The binder covered a mostly helical surface of a Crp/Fnr family transcriptional regulator from Pseudomonadota. Leucines, an isoleucine and a tryptophan gave this surface a nonpolar patch, accompanied by histidines, threonines and several charged side chains.

Target sequence: MRTMAENERSGSTAEDDEGGAVVRGSRIDAAWKGLPECRACGIRDLALFADLEEADFKLIHLPIEELSYGAGAVLYNAGDPARAVMSLRGGLVKLVQYLGDGSQRIVRLVRPGDSIGLEATLQDSYEHTAVFLQPGMVCRIPVEVVRRLNDETPRLHHQLITRWHRSLKQADDWLTGLSTGNARARVARLLLHLPREATADGTPICVLFSREDLGAMLGVTTETASRIIAEMKRSGVINERKFNQFACDDDALRSLSGE

Starting minibinder sequence: HLSPDEQVERLYHRYKRAGVSSLLFAMRLGFAMYYGEVSPEQSYKRLREFASEVSEEERKEVVKKLKKLMKFFSPEYAKIFEKVIEAIQ

In silico complex, binder last:
Amino acid sequence: MRTMAENERSGSTAEDDEGGAVVRGSRIDAAWKGLPECRACGIRDLALFADLEEADFKLIHLPIEELSYGAGAVLYNAGDPARAVMSLRGGLVKLVQYLGDGSQRIVRLVRPGDSIGLEATLQDSYEHTAVFLQPGMVCRIPVEVVRRLNDETPRLHHQLITRWHRSLKQADDWLTGLSTGNARARVARLLLHLPREATADGTPICVLFSREDLGAMLGVTTETASRIIAEMKRSGVINERKFNQFACDDDALRSLSGE
Amino acid sequence: HLSPDEQVERLYHRYKRAGVSSLLFAMRLGFAMYYGEVSPEQSYKRLREFASEVSEEERKEVVKKLKKLMKFFSPEYAKIFEKVIEAIQ
């Protein structure tokens, strides 16, 4: 588990008390305690709770917290006590297995809307380390809340199964897409997989991460990853609008991804 | 455009090569069967094969965890996983 000191130090953006959290560790206590404003709380937008009715939310007996993290921040380490399920609200998270030599194997890439830590419902420890690639936030749901909802309302079952299914499918589909084809095809597939963000002029962009992380994900050197990105820029397949933020020609990317 | 049998073969070989646990493989196939993504017959065949490669102690632990997961399921989901457990035992 990452120390609070690192969160405090990365809190150089601590004045960012908008975005659904005052500072890292802000809480959704009002939604938890049955207060009238619970209907306005963002927890109702969580995919896991999509089938719940108003009365079901009164069964939430522990706080569901909305927590913000900076790039590089660790959400949890493999082996940490698994006491919560999370929903990623913003940012991008890698799930990793660190090998004995210090290198990493990427198990899964997690995007906004996805669930992580679902193994807390089955076992006492997290299976992999979760690290933010971009600044973002999660909603942290204590596993006891999941159990109580499941015991006392039938309306959690479908979404819990759906979240498990999507998580497992994303992991195997993602790894397949990154392990087949030449390096250029794999970069194209990764770019197609990244979330798109709106800009001031409405053009969607994807926010990429370091060339080192890109290389580690795709099993190529940092130098090779950099070369491929540069080639895609020269050919107009991607257009850098700001540092490491790209407008993508998705048709061109799909063509490259088939190689 | 993989057939349901081919989807099972893809998953089996990927999970086996990656060293993924029997639990995760069983869960992936059980959910995929519910959604009609994979062939049930081929799935049970590969589940038996995957399970035969691990110790009896590991198989018992997988079954225990699957039964714990089934407590979150409606009866319809649970029926699929009952058959998954039978294939593993």

All structures and binding outcomes described here were computed, not measured. Each trial altered the template, meaning the best design up to that point. The binder had 89 residues, so every higher residue number belongs to the target.

## Trial 1: Arg28Trp and Glu37Leu

Arg28, in binder helix 2, lay against target Leu168 and Lys169 and formed a salt bridge with Asp172, while loop residue Glu37 hydrogen-bonded to His165. The double replacement ranked worse, and the variant could not be placed reliably on the target. Lost polar pairing was a plausible cause, though neither change was tested alone.

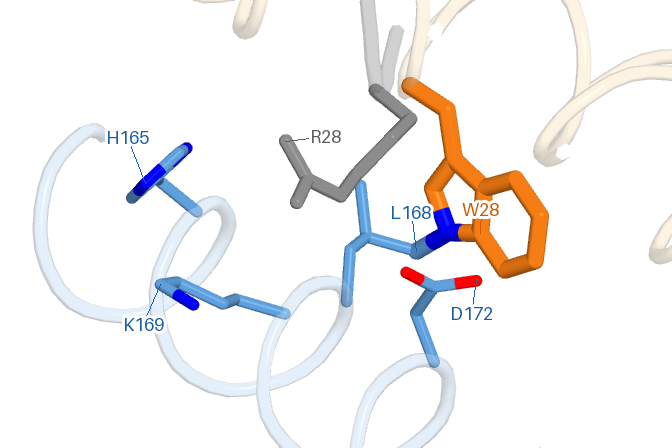
Arg28Trp is shown with the old side chain in gray, the new in orange, and target His165, Leu168, Lys169 and Asp172 in blue. Only one of the repeated predictions is pictured each time, with dashes for its possible hydrogen bonds; some don't hold up in repeat predictions, and the text doesn't count them.

## Trial 2: Tyr15Ile and Tyr77Ile

Tyr15 in helix 1 grazed target Leu168 and Asp172, and Tyr77 in helix 5 rested on Ile161. Predicted affinity was essentially unchanged, so the template stayed. Ile15 had no lasting contact, while Ile77 still met Ile161, suggesting that neither ring was essential.

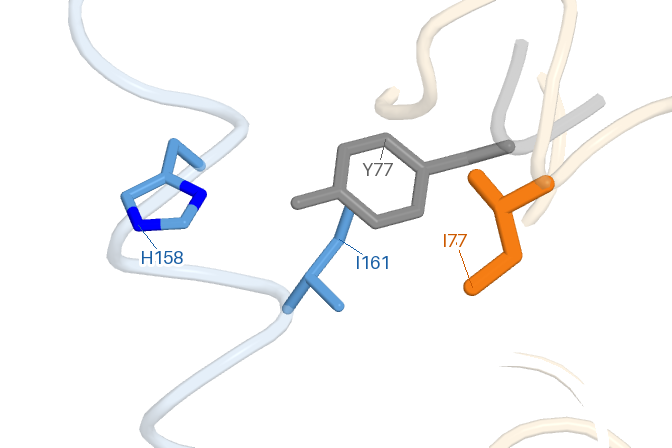
Tyr77Ile is shown beside target His158 and Ile161.

## Trial 3: Leu11Arg

Leu11 in helix 1 only brushed target Asp172. Arginine here was predicted to destabilize the complex, and no dependable binding arrangement emerged. Despite the nearby acid, a charge may have been a poor substitute for leucine's packing within the binder.

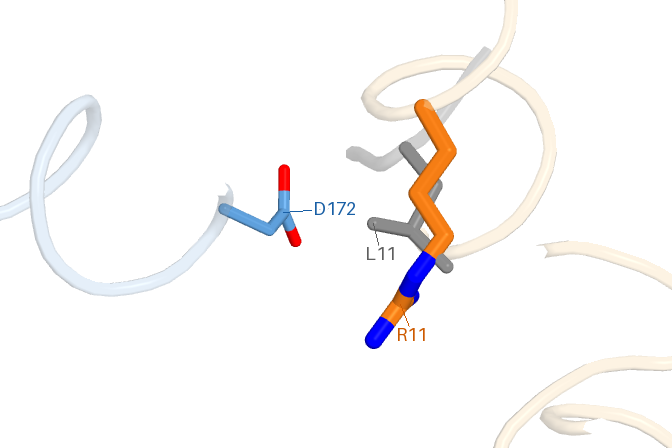
Leu11Arg is shown with target Asp172.

## Trial 4: Lys68Arg

Lys68 in helix 4 leaned on target Leu122. With arginine, predicted affinity was higher, and the variant became the template. Arg68 kept that contact, hydrogen-bonded to the Leu122 backbone, touched Gln123 and formed a salt bridge with Asp124. Its broad guanidinium group, rich in hydrogen-bond donors, probably engaged this helix end and loop better than lysine's amine. Elsewhere, binder Ala18, Phe72 and Ser74 gained contacts with Leu175, Val146 and His157, respectively.

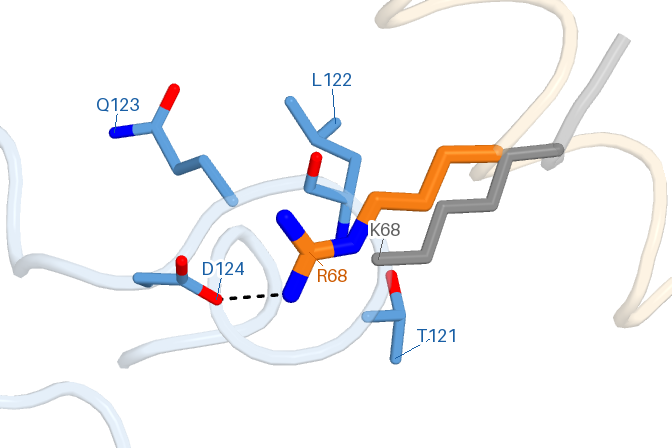
Lys68Arg is shown with target Thr121, Leu122, Gln123 and Asp124.

## Trial 5: Lys65Leu

Lys65, also in helix 4, lay along target Leu122 and hydrogen-bonded to Gln123. Leucine ranked worse and left the binder's placement uncertain. The site seemed to suit lysine's combination of a nonpolar stem and a polar tip.

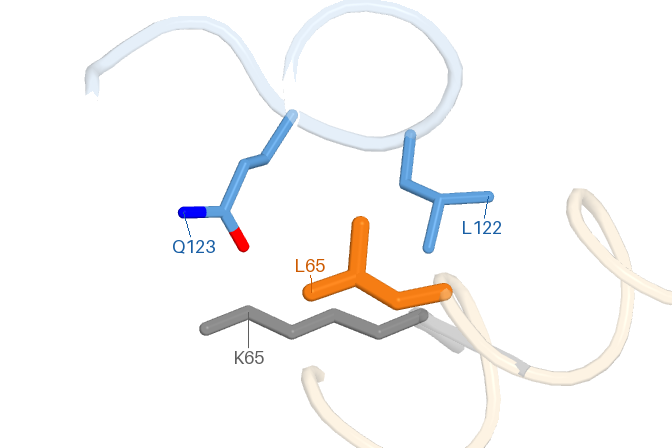
Lys65Leu is shown beside target Leu122 and Gln123.

## Trial 6: Ser74Asn

Ser74, in a binder loop, touched target His157. Asparagine ranked about equally and was not adopted. It made the same contact, so either small polar residue apparently sufficed.

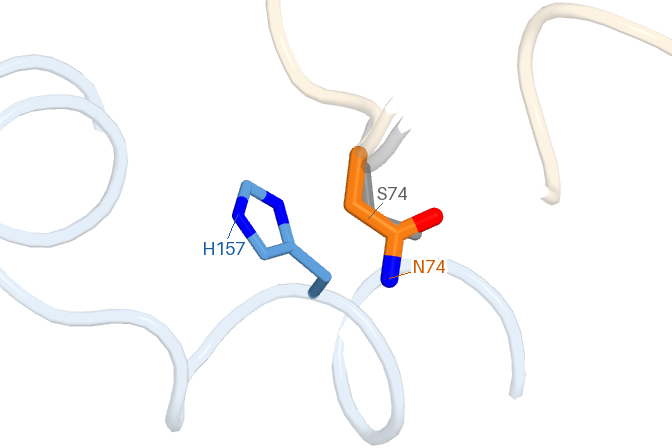
Ser74Asn is shown with target His157.

## Trial 7: Tyr15Lys and Tyr35Leu

Binder Tyr15 now rested on target Asp172, while Tyr35 in helix 2 contacted Ile161 and His165 and hydrogen-bonded to Thr162. Together, the replacements were expected to hurt binding. Lys15 found no steady partner, Leu35 retained only His165, and a salt bridge from binder Glu37 to Lys169 disappeared. Either replacement could have contributed.

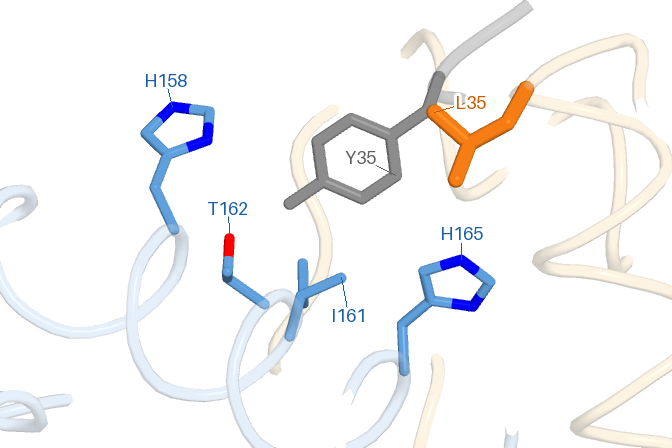
Tyr35Leu is shown with target His158, Ile161, Thr162 and His165.

## Trial 8: Met27Leu

Met27 in helix 2 sat on the nonpolar patch of target Leu122, Trp164 and Leu168. Leucine was predicted to stabilize the complex and joined Arg68 in the template. It kept both target leucines but no longer reached Trp164, while binder Leu69 gained contact with Thr121. The branched, less flexible side chain may have settled into the patch at a smaller entropic cost.

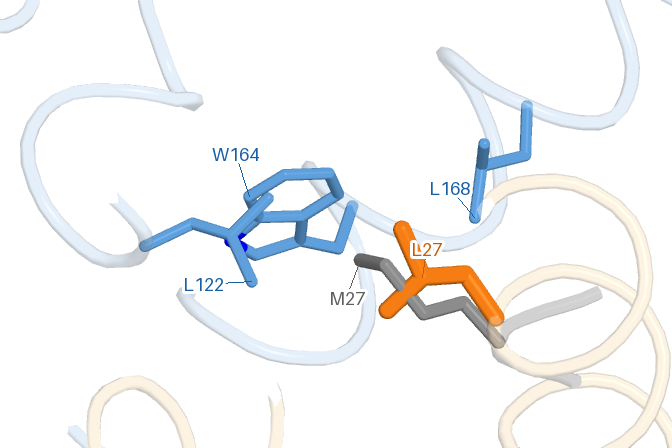
Met27Leu is shown against target Leu122, Trp164 and Leu168.

## Trial 9: Arg28Ile

Binder Arg28 still stretched across target Leu168 and Lys169 and paired with Asp172. Isoleucine gave far lower predicted affinity, with no trustworthy model of the complex. Like tryptophan earlier, it offered nonpolar surface without a positive charge, which suggested that the salt bridge mattered.

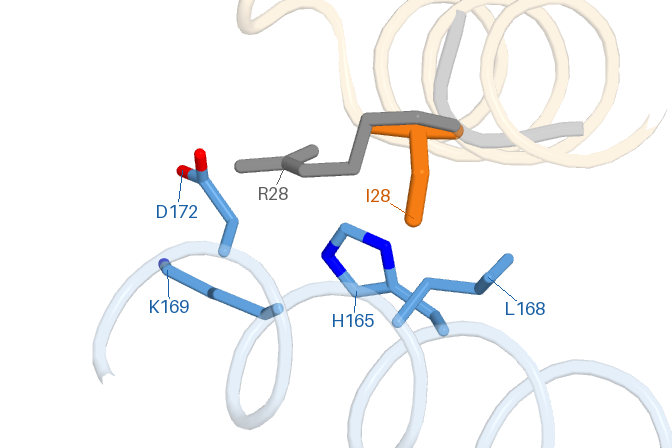
Arg28Ile, laid onto the earlier design's pose, is shown with target His165, Leu168, Lys169 and Asp172.

## Trial 10: Leu69Phe

Leu69 in helix 4 nestled against target Thr121, Leu122 and Trp164. The phenylalanine variant ranked far worse, and its contacts could not be assigned with confidence. A rigid, larger ring probably crowded this space.

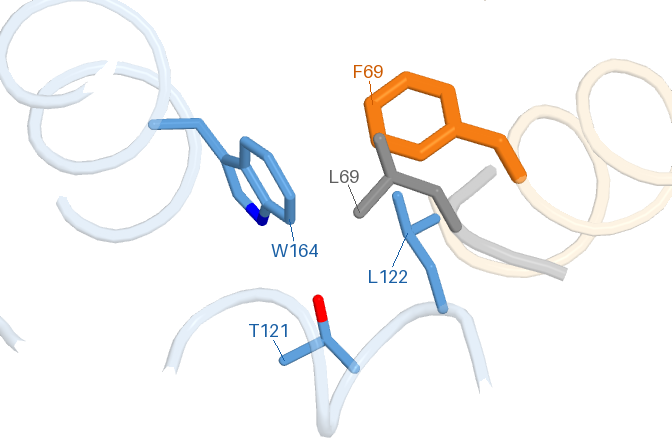
Leu69Phe is shown with target Thr121, Leu122 and Trp164.

## Trial 11: Tyr34Phe and Leu69Met

Tyr34 in helix 2 skimmed target His158 and Ile161, while Leu69 contacted Thr121, Leu122 and Trp164. The pair of replacements was predicted to destabilize the complex greatly. Phe34 made no persistent contact, Met69 kept Leu122 and Trp164 but lost Thr121, and binder Leu27 parted from Leu122. Leucine's shape may have mattered at position 69, although loss of the Tyr34 hydroxyl could not be excluded as a cause.

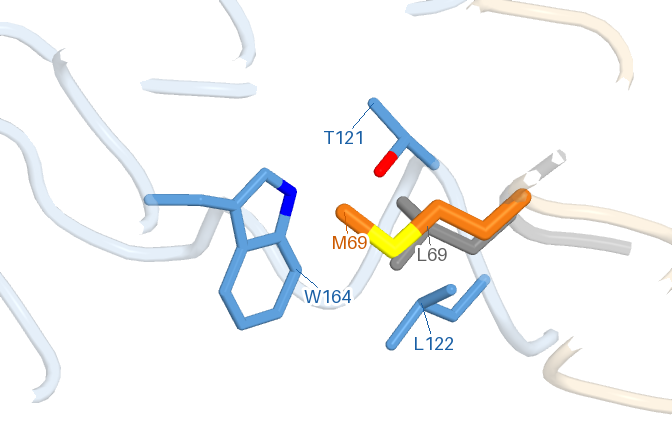
Leu69Met is shown with target Thr121, Leu122 and Trp164.

## Trial 12: Arg14Ile and Phe72Leu

Arg14 in helix 1 formed a salt bridge with target Asp172, hydrogen-bonded to Thr176 and touched Leu175. Phe72 in helix 4 lay among Thr121, Val146, Arg147, Asn150 and Leu160. Predicted affinity was lower with both replaced. Ile14 retained only Leu175, and Leu72 only Thr121 and a backbone hydrogen bond to Asn150. Lost polar bonds, reduced packing or both could account for the decline.

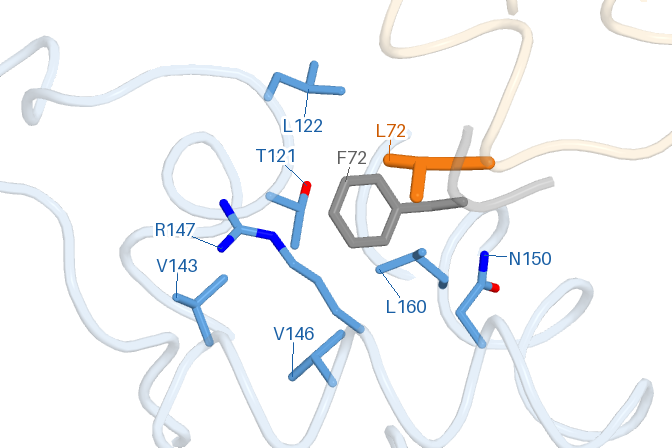
Phe72Leu is shown among target Thr121, Val146, Arg147, Asn150 and Leu160.

## Trial 13: Phe73Leu and Tyr77Ala

Binder loop residue Phe73 rested on target Ile161, while Tyr77 contacted His157 and Ile161 and hydrogen-bonded to His158. The variant ranked far better, and both replacements entered the template. Leu73 only grazed Asn150, His157 and Ile161, and Ala77 scarcely reached Ile161, so the contacts did not explain the gain. Relief of crowding was possible, but neither replacement could be credited separately.

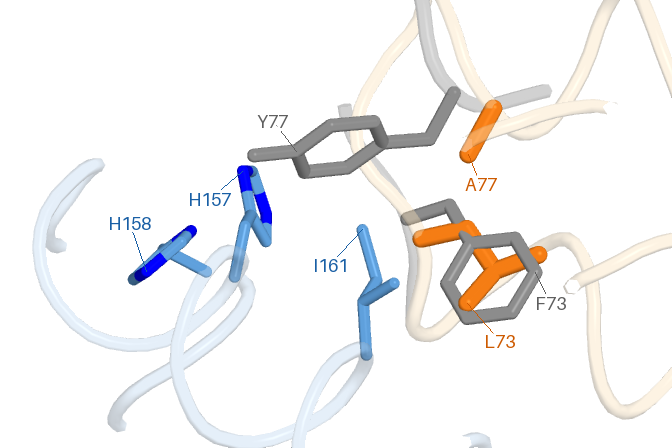
Phe73Leu and Tyr77Ala are shown with target His157, His158 and Ile161.

## Trial 14: Tyr35Leu

Binder Tyr35 still spanned target Ile161 and His165 and hydrogen-bonded to Thr162. Leucine, now introduced alone, was expected to hurt binding. Again only the His165 contact survived, and the bridge from binder Glu37 to Lys169 was lost. Leucine apparently lacked the reach and polar tip that suited this site.

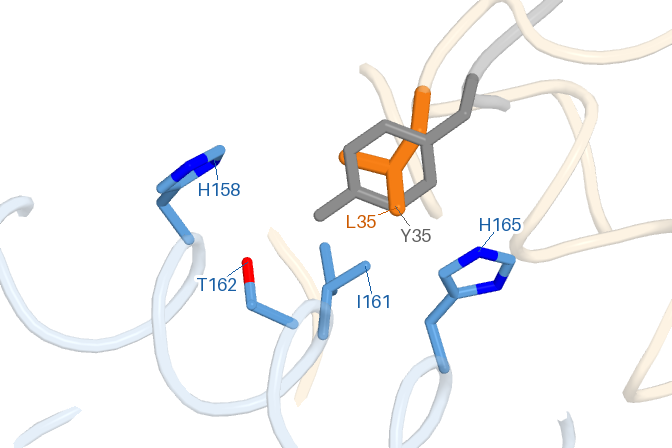
Tyr35Leu is shown beside target His158, Ile161, Thr162 and His165.

## Trial 15: Tyr35Lys and Ser74Pro

In the template, Tyr35 engaged target Ile161, Thr162 and His165, and Ser74 touched His157. This combination ranked worse. Lys35 preserved the Thr162 hydrogen bond and His165 contact but missed Ile161. Pro74 met His157 and Ile161, while binder Phe72 lost its backbone bond to Asn150. A hydrogen bond may not have made up for the missing ring, though proline could also have strained the loop.

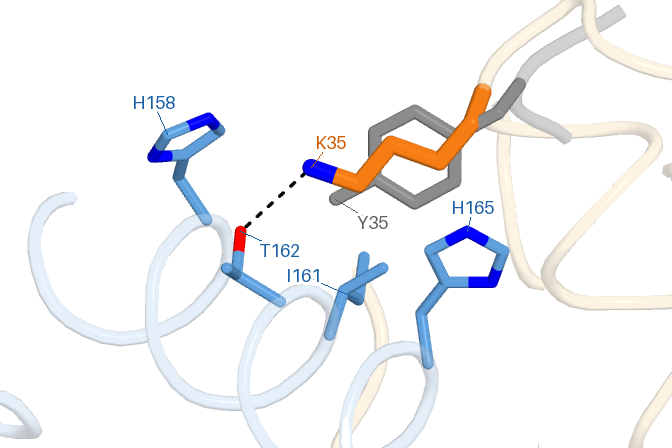
Tyr35Lys is shown with target His158, Ile161, Thr162 and His165.

## Trial 16: Arg68Pro

Binder Arg68 lay against target Leu122 and Gln123 and paired with Asp124. Predicted affinity was far lower with proline. Pro68 had no stable target contact, and binder Lys65 and Leu69 lost their packing against Leu122 and Trp164, respectively. Besides removing the salt bridge, proline probably distorted helix 4, since it cannot donate a backbone hydrogen bond.

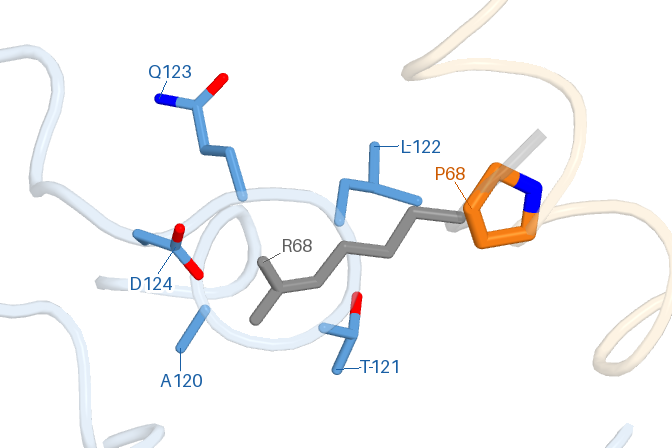
Arg68Pro is shown with target Ala120, Thr121, Leu122, Gln123 and Asp124.

## The resulting design

The best design came from trial 13 and ranked far better than the start. It carried Met27Leu, Lys68Arg, Phe73Leu and Tyr77Ala.

Final sequence: HLSPDEQVERLYHRYKRAGVSSLLFALRLGFAMYYGEVSPEQSYKRLREFASEVSEEERKEVVKKLKRLMKFLSPEAAKIFEKVIEAIQ

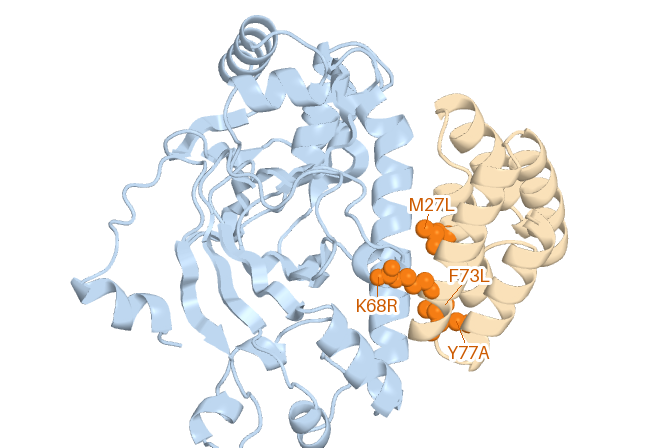
The whole final complex is shown with the target in pale blue, the binder in pale orange, and side chains that differ from the start as orange spheres.

The predictions favored a nonpolar center built from binder helices 2 and 4. Leucines at positions 27 and 69 covered target Leu122 and Trp164. Phe31, never varied, lay across Ile161, Trp164, His165 and Leu168, while Phe72, never varied alone, reached Val143, Val146 and Leu160.

Around that center, they favored long side chains with polar tips: arginine at 28 for target Asp172, arginine at 68 for Asp124, lysine at 65 for Gln123, and tyrosine at 35 for Ile161, Thr162 and His165. Binder Arg14 and Glu37 added salt bridges, though their support came only from paired replacements. Leucine at 73 with alanine at 77 was preferred to the aromatic pair, and position 74 accepted serine or asparagine.

The predictions argued against nonpolar replacements at binder positions 28, 35 and 65, arginine at 11, a bulky ring at 69, and proline at 68 within helix 4.